Client: What surface of the target does this antibody Fv cover?

Consultant: A mostly helical face of a DUF1330 domain-containing protein from Bacteroidota, mixing charged and hydrophobic patches. The structures and binding effects, however plausible, are computed rather than measured.

Client: The target is: MIYITQLIYVIAGQEEIFHQFEDIAIPTILKYNGRLTLRIRPTEESIIEKNIEKPYEIHLVEFNSQEDFDNFKQDEERKKFLHLKEKSIQSSILIQGTKL

The starting design is: VH: QVQLVESGGGVVRPGRSLRLSCAASGFTYGFAANNWVRQAPGKGLEWVAYIRDSVGPKYYRDSVKGRFTISRDDSKNTLYLQMNSLRTEDTAVYYCARRYFVGDPETRRFVYKTVWGLGTTVTVSS VL: DIVMTQSPLSLSVTPGEPASISCRSSQSLEDFPGLNFLDWYLQKPGHSPQLLIYLASTRASGVPDRFSGSGSGTEYTLKISRVEAEDVGVYYCMQNAQARRTFGQGTKLEIK

Predicted structure:
């Protein structure tokens, strides 16, 4: 079981392009034995303490195996839309781990 | 497989309010694009409002901005349009429309699904 | 807002003959070559609109292959290779390159 946490920072004004990428990327997770378990849009009110910039979105994703996650990254339909990611995402922090 | 049923339309005088509801049945991931589109009698389609998720940015055509509010309640699987300060030019059939991707694990294909309700009629007249 | 202009606004076609509808946008709907944020809808008489084509050229599920879309940038075309009686209605283009969507005026297709 592979656990992915991604903090996503979107370029101001490019939110709709980011969402168009999500329309492809998120359903692709299911194709590779994955699950989007949590998707959060943080608000200023939801933040108690901050030492990093507020991410636009936080995603928690699970895959049954490393191979499933690797195949997800190589999906041809998802690749057609990767430029939307490049145009809309300023940066991201991706954490891959195991559940303790 | 997803069906949308609009309700809340009616006949009202200018300056009054109505709340439109769009109840969805069937499974969704909760990240579909959600729109209200209207069609005045004998006229074409006109986009009104757009929201993706319950906490995200909301978008409106200029003629309704400040008067209409789009929202969604995921616990009831329902999209709303609160229409305040109604004007005669708001008279139309109001459709809700929802777009999402559906994966088919057996065929490994994406399919766009766009579903529209049957519409609910709003008439604003003296 | 992006202005969408359809041409013609009305079209009368003999069954079995081709039909072509154009849609022009006031600014590019193209994000990357081959990726154009334009939909085509058909509204049959007395019905809600239905999606025919998305991303300018991809047929929606269940849409016959006699329907095809093409174009890029600011110019887009919907073609029907052989018009059938069930194809009557009003055709709309819509841009979703921006969150603030806009529709064309519509093209009414009738059978001669």
């Amino acid at each position: 079981m592979i656990y992915i946490t991604q903090l996503i920072y979107v370029i101001a004004g490019q939110e709709e392009i980011f969402h168009q990428f999500e329309d492809i990327a998120i359903p692709t997770i299911l194709k590779y034995n994955g699950r989007l378990t949590l998707r959060i849009r943080p608000t200023e009110e939801s933040i108690i303490e901050k030492n990093i910039e507020k991410p636009y979105e936080i995603h928690l994703v699970e895959f049954n195996s490393q191979e499933d996650f690797d195949n997800f990254k190589q999906d041809e339909e998802r690749k057609k839309f990767l430029h939307l990611k490049e145009k809309s995402i300023q940066s991201s922090i991706l954490i891959q781990g195991t559940k303790l | 497989q997803v069906q949308l049923v609009e309700s809340g339309g009616g006949v009202v005088r200018p300056g009054r309010s109505l709340r439109l509801s769009c109840a969805a049945s069937g499974f969704t991931y909760g990240f579909a694009a959600n729109n209200w589109v209207r069609q005045a009698p004998g006229k074409g389609l006109e986009w009104v409002a757009y929201i993706r998720d319950s906490v995200g940015p909301k978008y409106y055509r200029d003629s309704v901005k400040g008067r209409f509010t789009i929202s969604r309640d995921d616990s009831k699987n329902t999209l709303y349009l609160q229409m305040n300060s109604l004007r005669t030019e708001d008279t139309a059939v109001y459709y809700c429309a929802r777009r999402y991707f559906v994966g088919d694990p057996e065929t490994r294909r994406f399919v766009y699904k766009t579903v529209w309700g049957l519409g609910t009629t709003v008439t604003v007249s003296s | 807002d992006i202005v969408m202009t359809q041409s013609p606004l009305s079209l009368s076609v003999t069954p079995g003959e081709p039909a072509s509808i154009s849609c022009r946008s006031s600014q590019s709907l193209e994000d990357f070559p081959g990726l154009n944020f334009l939909d085509w809808y058909l509204q049959k008489p007395g019905h809600s609109p239905q999606l025919l084509i998305y991303l300018a050229s991809t047929r929606a599920s269940g849409v016959p292959d006699r329907f095809s879309g093409s174009g890029s940038g600011t110019e887009y075309t919907l073609k029907i290779s052989r018009v059938e009686a069930e194809d009557v209605g009003v055709y709309y283009c819509m841009q979703n390159a921006q969150a603030r969507r806009t529709f064309g005026q519509g093209t009414k297709l009738e059978i001669k």

Consultant: Numbering is sequential along each chain. Residues without a heavy-chain or light-chain label are the target's.

Client: What about heavy-chain p.Asp53Gly and p.Val55Leu?

Consultant: The aspartate forms a salt bridge with Arg41, which the valine rests against. Predicted affinity falls. No reliable pose emerges, leaving the cause unclear.

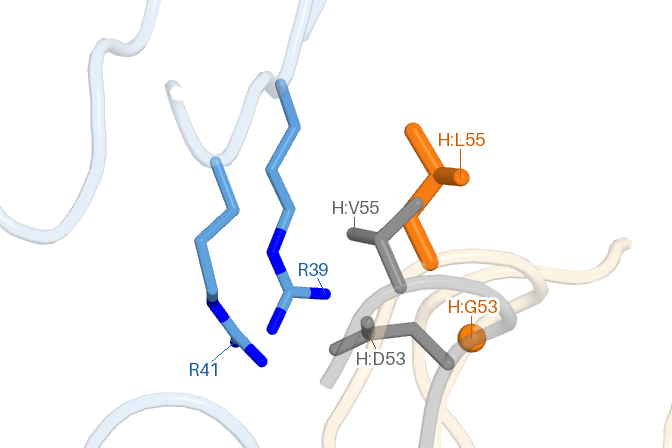
Heavy-chain p.Asp53Gly and p.Val55Leu near Arg39 and Arg41, with old side chains gray, new ones orange and target residues blue. These views use one predicted model apiece and draw its polar contacts as dashes; only those that persist from model to model count as bonds in the text.

Client: Heavy-chain p.Phe110Asp with light-chain p.Asp31Ser?

Consultant: The phenylalanine covers Pro27; the aspartate touches Leu84, hydrogen-bonds to His83 and pairs with Lys87. This variant is predicted to bind worse. Its pose is uncertain, but a charge may suit nonpolar Pro27 poorly.

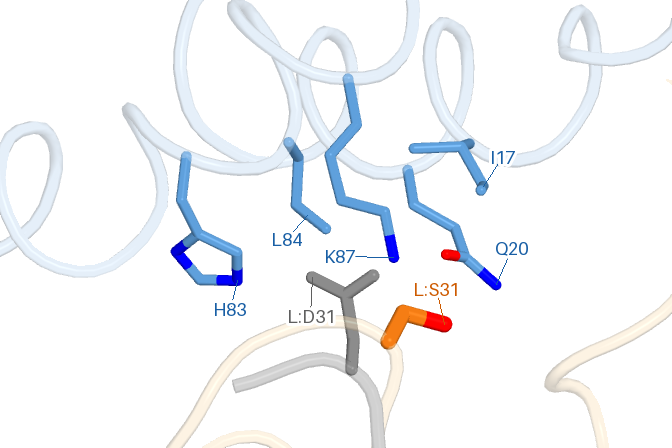
Light-chain p.Asp31Ser, overlaid on the earlier pose, near His83, Leu84 and Lys87.

Client: Light-chain p.Phe37Val and p.Ala99Ser?

Consultant: The ring lies against Gln20 and Leu84, the alanine against Glu16. Predicted affinity falls below the start's. The new contacts cannot be placed, though valine may be too short to replace the ring.

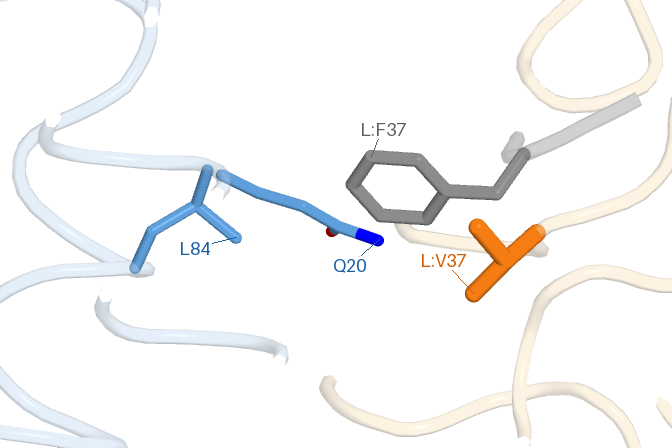
Light-chain p.Phe37Val near Gln20 and Leu84.

Client: Heavy-chain p.Phe31Asn with light-chain p.Phe32Gly?

Consultant: The first ring has no steady partner; the second meets His83. Predicted affinity rises sharply, making this the running best. Asparagine hydrogen-bonds to Asp23, Arg39 and the His19 backbone, glycine grazes His83, and heavy-chain Tyr112 gains a hydrogen bond to Asp23. The polar network plausibly helps, but either replacement could be responsible.

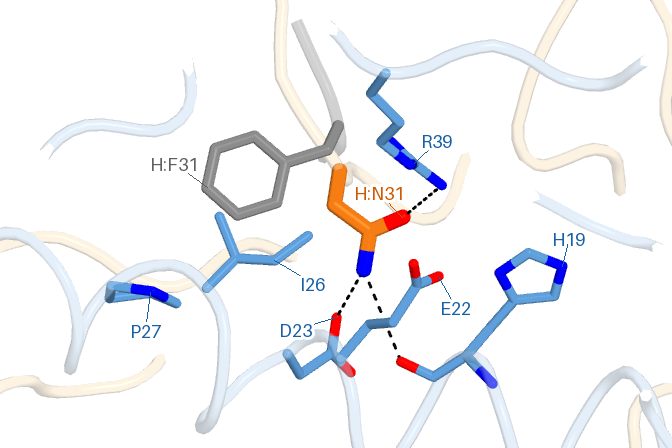
Heavy-chain p.Phe31Asn near His19, Asp23 and Arg39.

Client: Light-chain p.Leu35Ala and p.Ala99His?

Consultant: The leucine spans Phe81 and Leu84; the original alanine meets Glu16. The pair is predicted to bind far worse. The new alanine keeps only Phe81, histidine hardly reaches Glu16, and heavy-chain Tyr112 loses its Asp23 bond. Lost packing or histidine's bulk may be to blame.

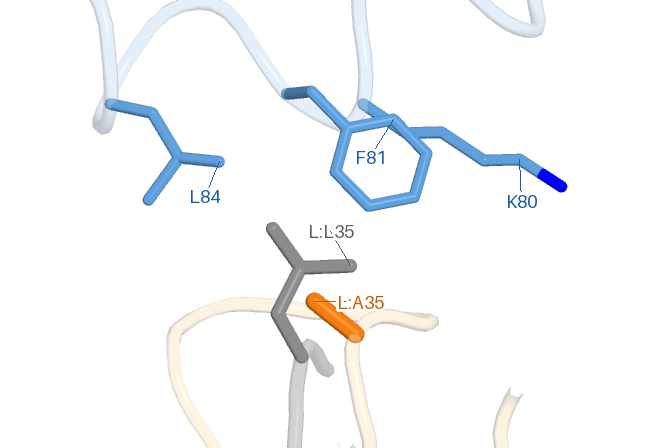
Light-chain p.Leu35Ala near Phe81 and Leu84.

Client: Heavy-chain p.Val55Asp with light-chain p.Phe37Tyr?

Consultant: Valine sits against Arg41, phenylalanine against Gln20 and Leu84. Predicted affinity falls steeply. Aspartate scarcely meets Arg41 despite its opposite charge, while tyrosine and two light-chain neighbours lose Leu84. The added hydroxyl may unsettle that hydrophobic cluster.

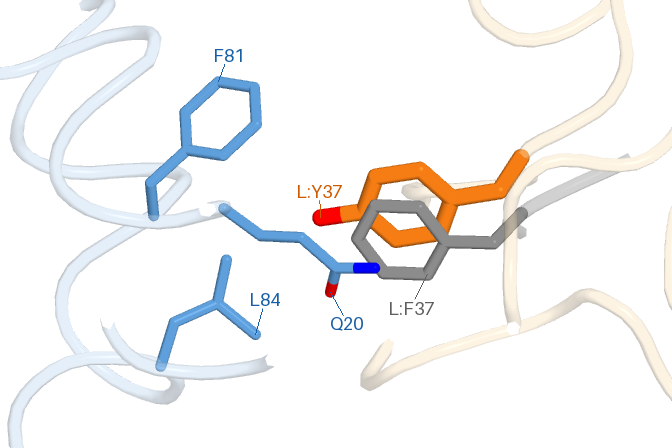
Light-chain p.Phe37Tyr near Gln20 and Leu84.

Client: Heavy-chain p.Gly103Leu with light-chain p.Asp31Leu?

Consultant: Glycine has no lasting contact; aspartate touches Leu84 and pairs with Lys87. The result is predicted to bind better and becomes the running best. The heavy-chain leucine brushes Lys31, the light-chain one Ile17, His83, Leu84 and Lys87. The benefit may be indirect: heavy-chain Phe101 trades Pro27 for Phe81, and heavy-chain Phe110 gains Ile24 and Glu77.

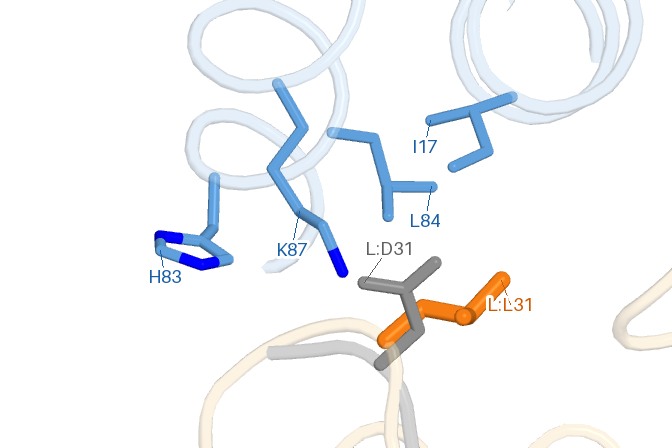
Light-chain p.Asp31Leu near Ile17, Leu84 and Lys87.

Client: Heavy-chain p.Asn31Tyr and p.Tyr50Asn?

Consultant: The asparagine hydrogen-bonds to His19, Asp23 and Arg39, the tyrosine to Glu16. Predicted affinity holds about level, so the running best stays. The new tyrosine lies on Ile26 and Pro27; the new asparagine skims Glu16. Packing may offset the lost bonds.

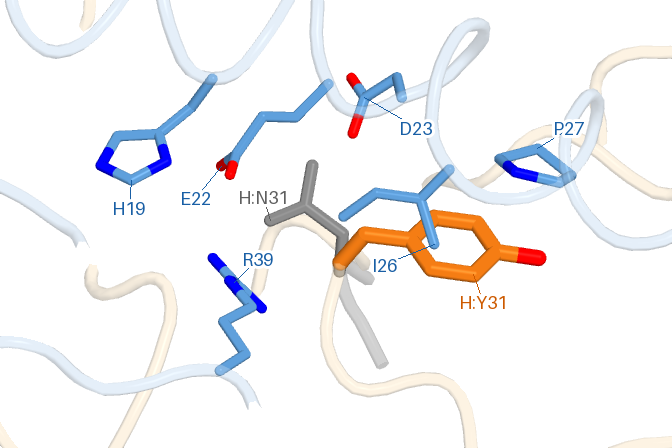
Heavy-chain p.Asn31Tyr near Asp23, Ile26 and Pro27.

Client: Light-chain p.Leu35Tyr and p.Phe37His?

Consultant: Both originals touch Leu84, with leucine also on Phe81 and phenylalanine on Gln20. This round, predicted affinity falls sharply. Tyrosine meets Lys80, Phe81 and His83, and histidine hydrogen-bonds to Gln20. Neither holds Leu84, which likely matters more than these gains.

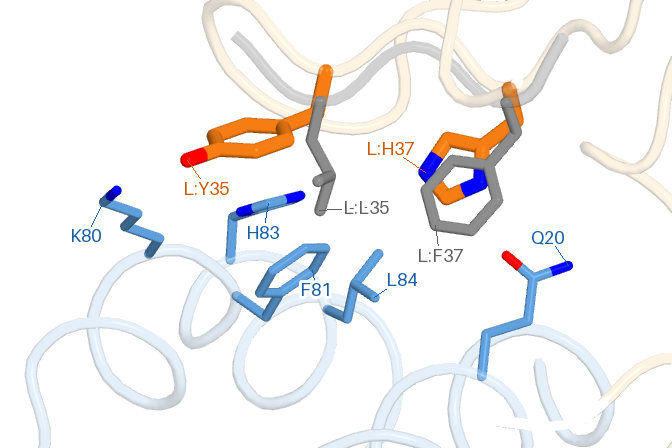
Light-chain p.Leu35Tyr and p.Phe37His near Gln20, Phe81 and Leu84.

Client: Heavy-chain p.Tyr59His with light-chain p.Arg101Lys?

Consultant: Tyrosine lacks a steady contact; arginine pairs with Glu16. Predicted binding is about unchanged, and neither replacement is kept. Histidine also finds no partner, while lysine preserves the salt bridge, probably making the exchange neutral.

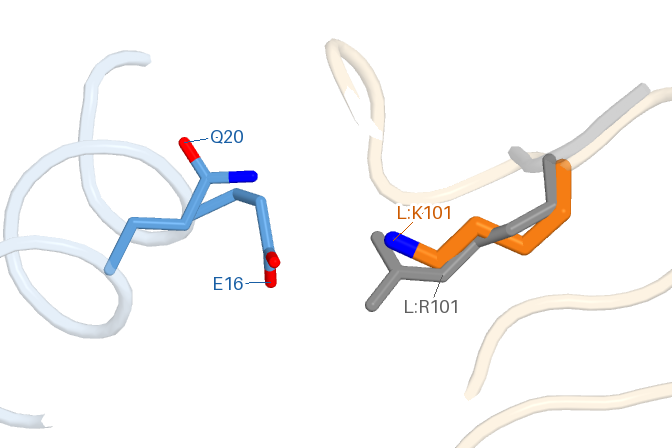
Light-chain p.Arg101Lys near Glu16 and Gln20.

Client: Heavy-chain p.Phe110Leu and p.Thr114Val?

Consultant: Phenylalanine touches Ile24, Pro27, Thr28, Lys31 and Glu77; threonine has no stable contact. Predicted affinity rises, and both replacements join the running best. Leucine retains Ile24, Pro27 and Glu77, and valine stays unengaged. Heavy-chain Arg99 now pairs with Asp23 as heavy-chain Tyr112 lets go, and heavy-chain Leu103 reaches Leu30. The CDR-H3 loop may settle more favorably.

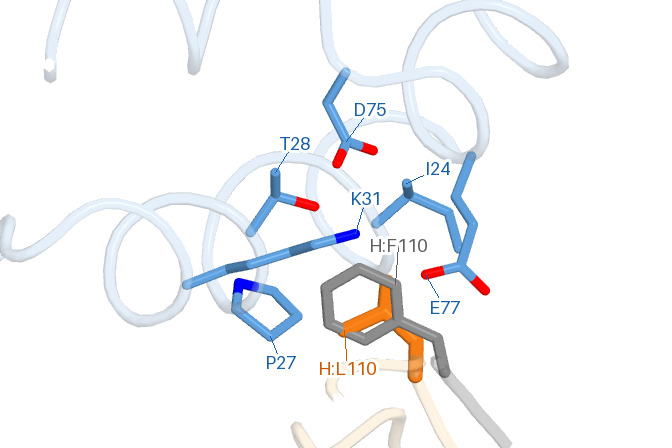
Heavy-chain p.Phe110Leu near Ile24, Pro27 and Glu77.

Client: Heavy-chain p.Arg52Lys with light-chain p.Ala99His?

Consultant: Arginine lies on His19 and bridges Glu16 and Asp23; alanine touches Glu16. This combination is predicted to bind worse. Histidine meets Glu16, but lysine and heavy-chain Tyr50 both lose it. Lysine's single amine probably cannot span two acids as arginine's broad tip does.

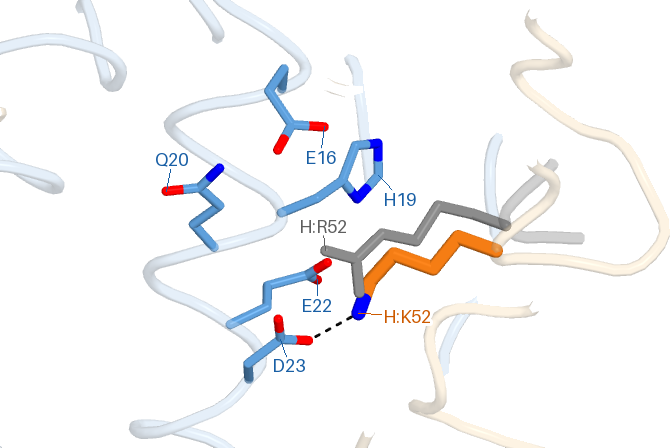
Heavy-chain p.Arg52Lys near Glu16, His19 and Asp23.

Client: Heavy-chain p.Asp53Lys and p.Leu103Gln?

Consultant: Aspartate pairs with Arg41, and leucine covers Leu30 and Lys31. Here predicted affinity falls. Lysine finds no steady partner, glutamine only grazes Lys31, and heavy-chain Arg108 loses contacts there. Repulsion from Arg41 and weaker packing could both contribute.

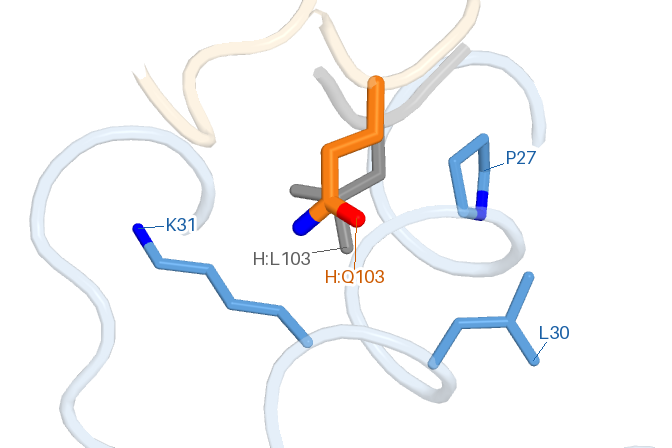
Heavy-chain p.Leu103Gln near Leu30 and Lys31.

Client: Heavy-chain p.Arg108Lys and p.Arg109Gly?

Consultant: The first arginine rests on Lys31 and hydrogen-bonds to it; the second brushes Glu77. With little change in predicted affinity, the running best stands. Lysine and glycine only skim those respective partners, suggesting the bonds add little.

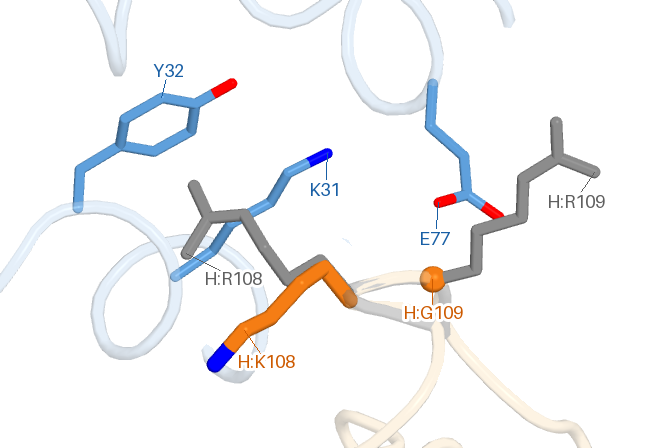
Heavy-chain p.Arg108Lys and p.Arg109Gly near Lys31 and Glu77.

Client: Light-chain p.Leu35Asn and p.Leu55Ile?

Consultant: Both leucines lean on Phe81. The variant is predicted to bind about equally and is set aside. Both new residues keep Phe81, and asparagine hydrogen-bonds to the Lys80 backbone, perhaps compensating for its polarity.

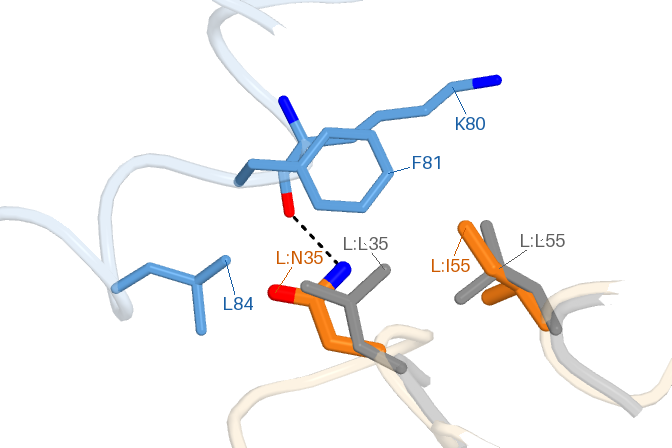
Light-chain p.Leu35Asn and p.Leu55Ile near Lys80 and Phe81.

Client: Heavy-chain p.Asp53Asn with light-chain p.Arg101Trp?

Consultant: The originals form salt bridges with Arg41 and Glu16, respectively. Predicted affinity hardly moves, so neither replacement carries forward. Asparagine brushes Arg39 and Arg41, and tryptophan has no stable contact. Both bridges seem dispensable, though a new backbone bond from heavy-chain Gly56 to Arg41 may compensate.

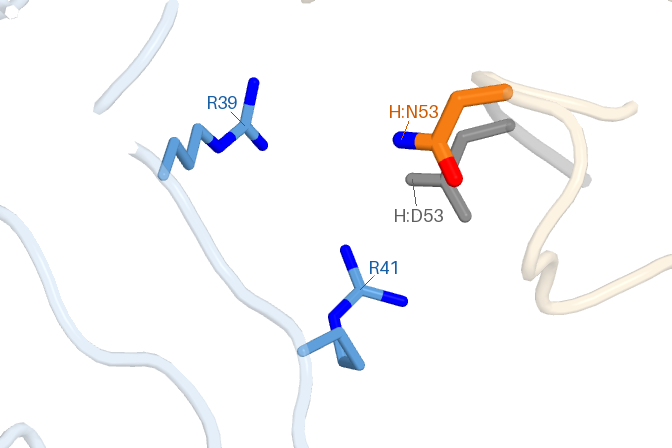
Heavy-chain p.Asp53Asn near Arg39 and Arg41.

Client: Which design ranks highest overall?

Consultant: This one, predicted to bind far better than the start: VH: QVQLVESGGGVVRPGRSLRLSCAASGFTYGNAANNWVRQAPGKGLEWVAYIRDSVGPKYYRDSVKGRFTISRDDSKNTLYLQMNSLRTEDTAVYYCARRYFVLDPETRRLVYKVVWGLGTTVTVSS VL: DIVMTQSPLSLSVTPGEPASISCRSSQSLELGPGLNFLDWYLQKPGHSPQLLIYLASTRASGVPDRFSGSGSGTEYTLKISRVEAEDVGVYYCMQNAQARRTFGQGTKLEIK

It carries heavy-chain p.Phe31Asn, p.Gly103Leu, p.Phe110Leu and p.Thr114Val, plus light-chain p.Asp31Leu and p.Phe32Gly.

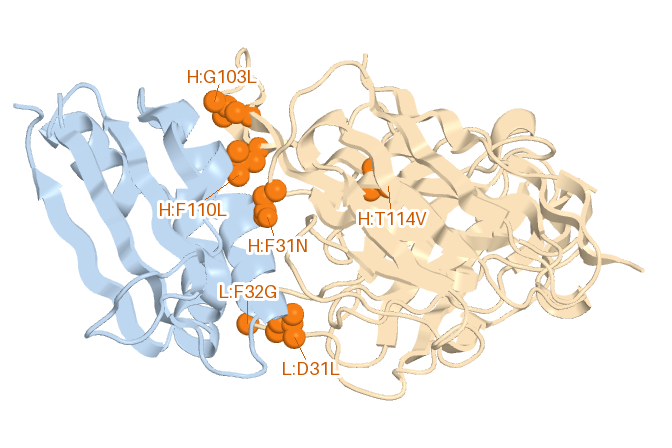
The final complex, target pale blue and binder pale orange, with side chains differing from the start as orange spheres.

Client: What does this target want from a binder?

Consultant: Replacements come in pairs, so individual preferences are inferred. Around Glu16 and Asp23, the predictions favor heavy-chain Arg52 spanning both acids, a small light-chain Ala99, and hydrogen bonding from heavy-chain Asn31, where tyrosine also seems tolerated. Along Ile24, Pro27 and Leu30, they favor hydrophobic heavy-chain Leu103 and Leu110. Near Leu84, they favor light-chain Phe37's nonpolar ring, with light-chain Leu31 and Gly32 nearby and leucine or asparagine at light-chain position 35 against Phe81.

They disfavor replacing light-chain Phe37 or heavy-chain Val55, enlarging light-chain Ala99, and placing lysine at heavy-chain positions 52 or 53 or aspartate at heavy-chain position 110. Several salt bridges appear expendable, whereas packing against Leu84 looks worth protecting.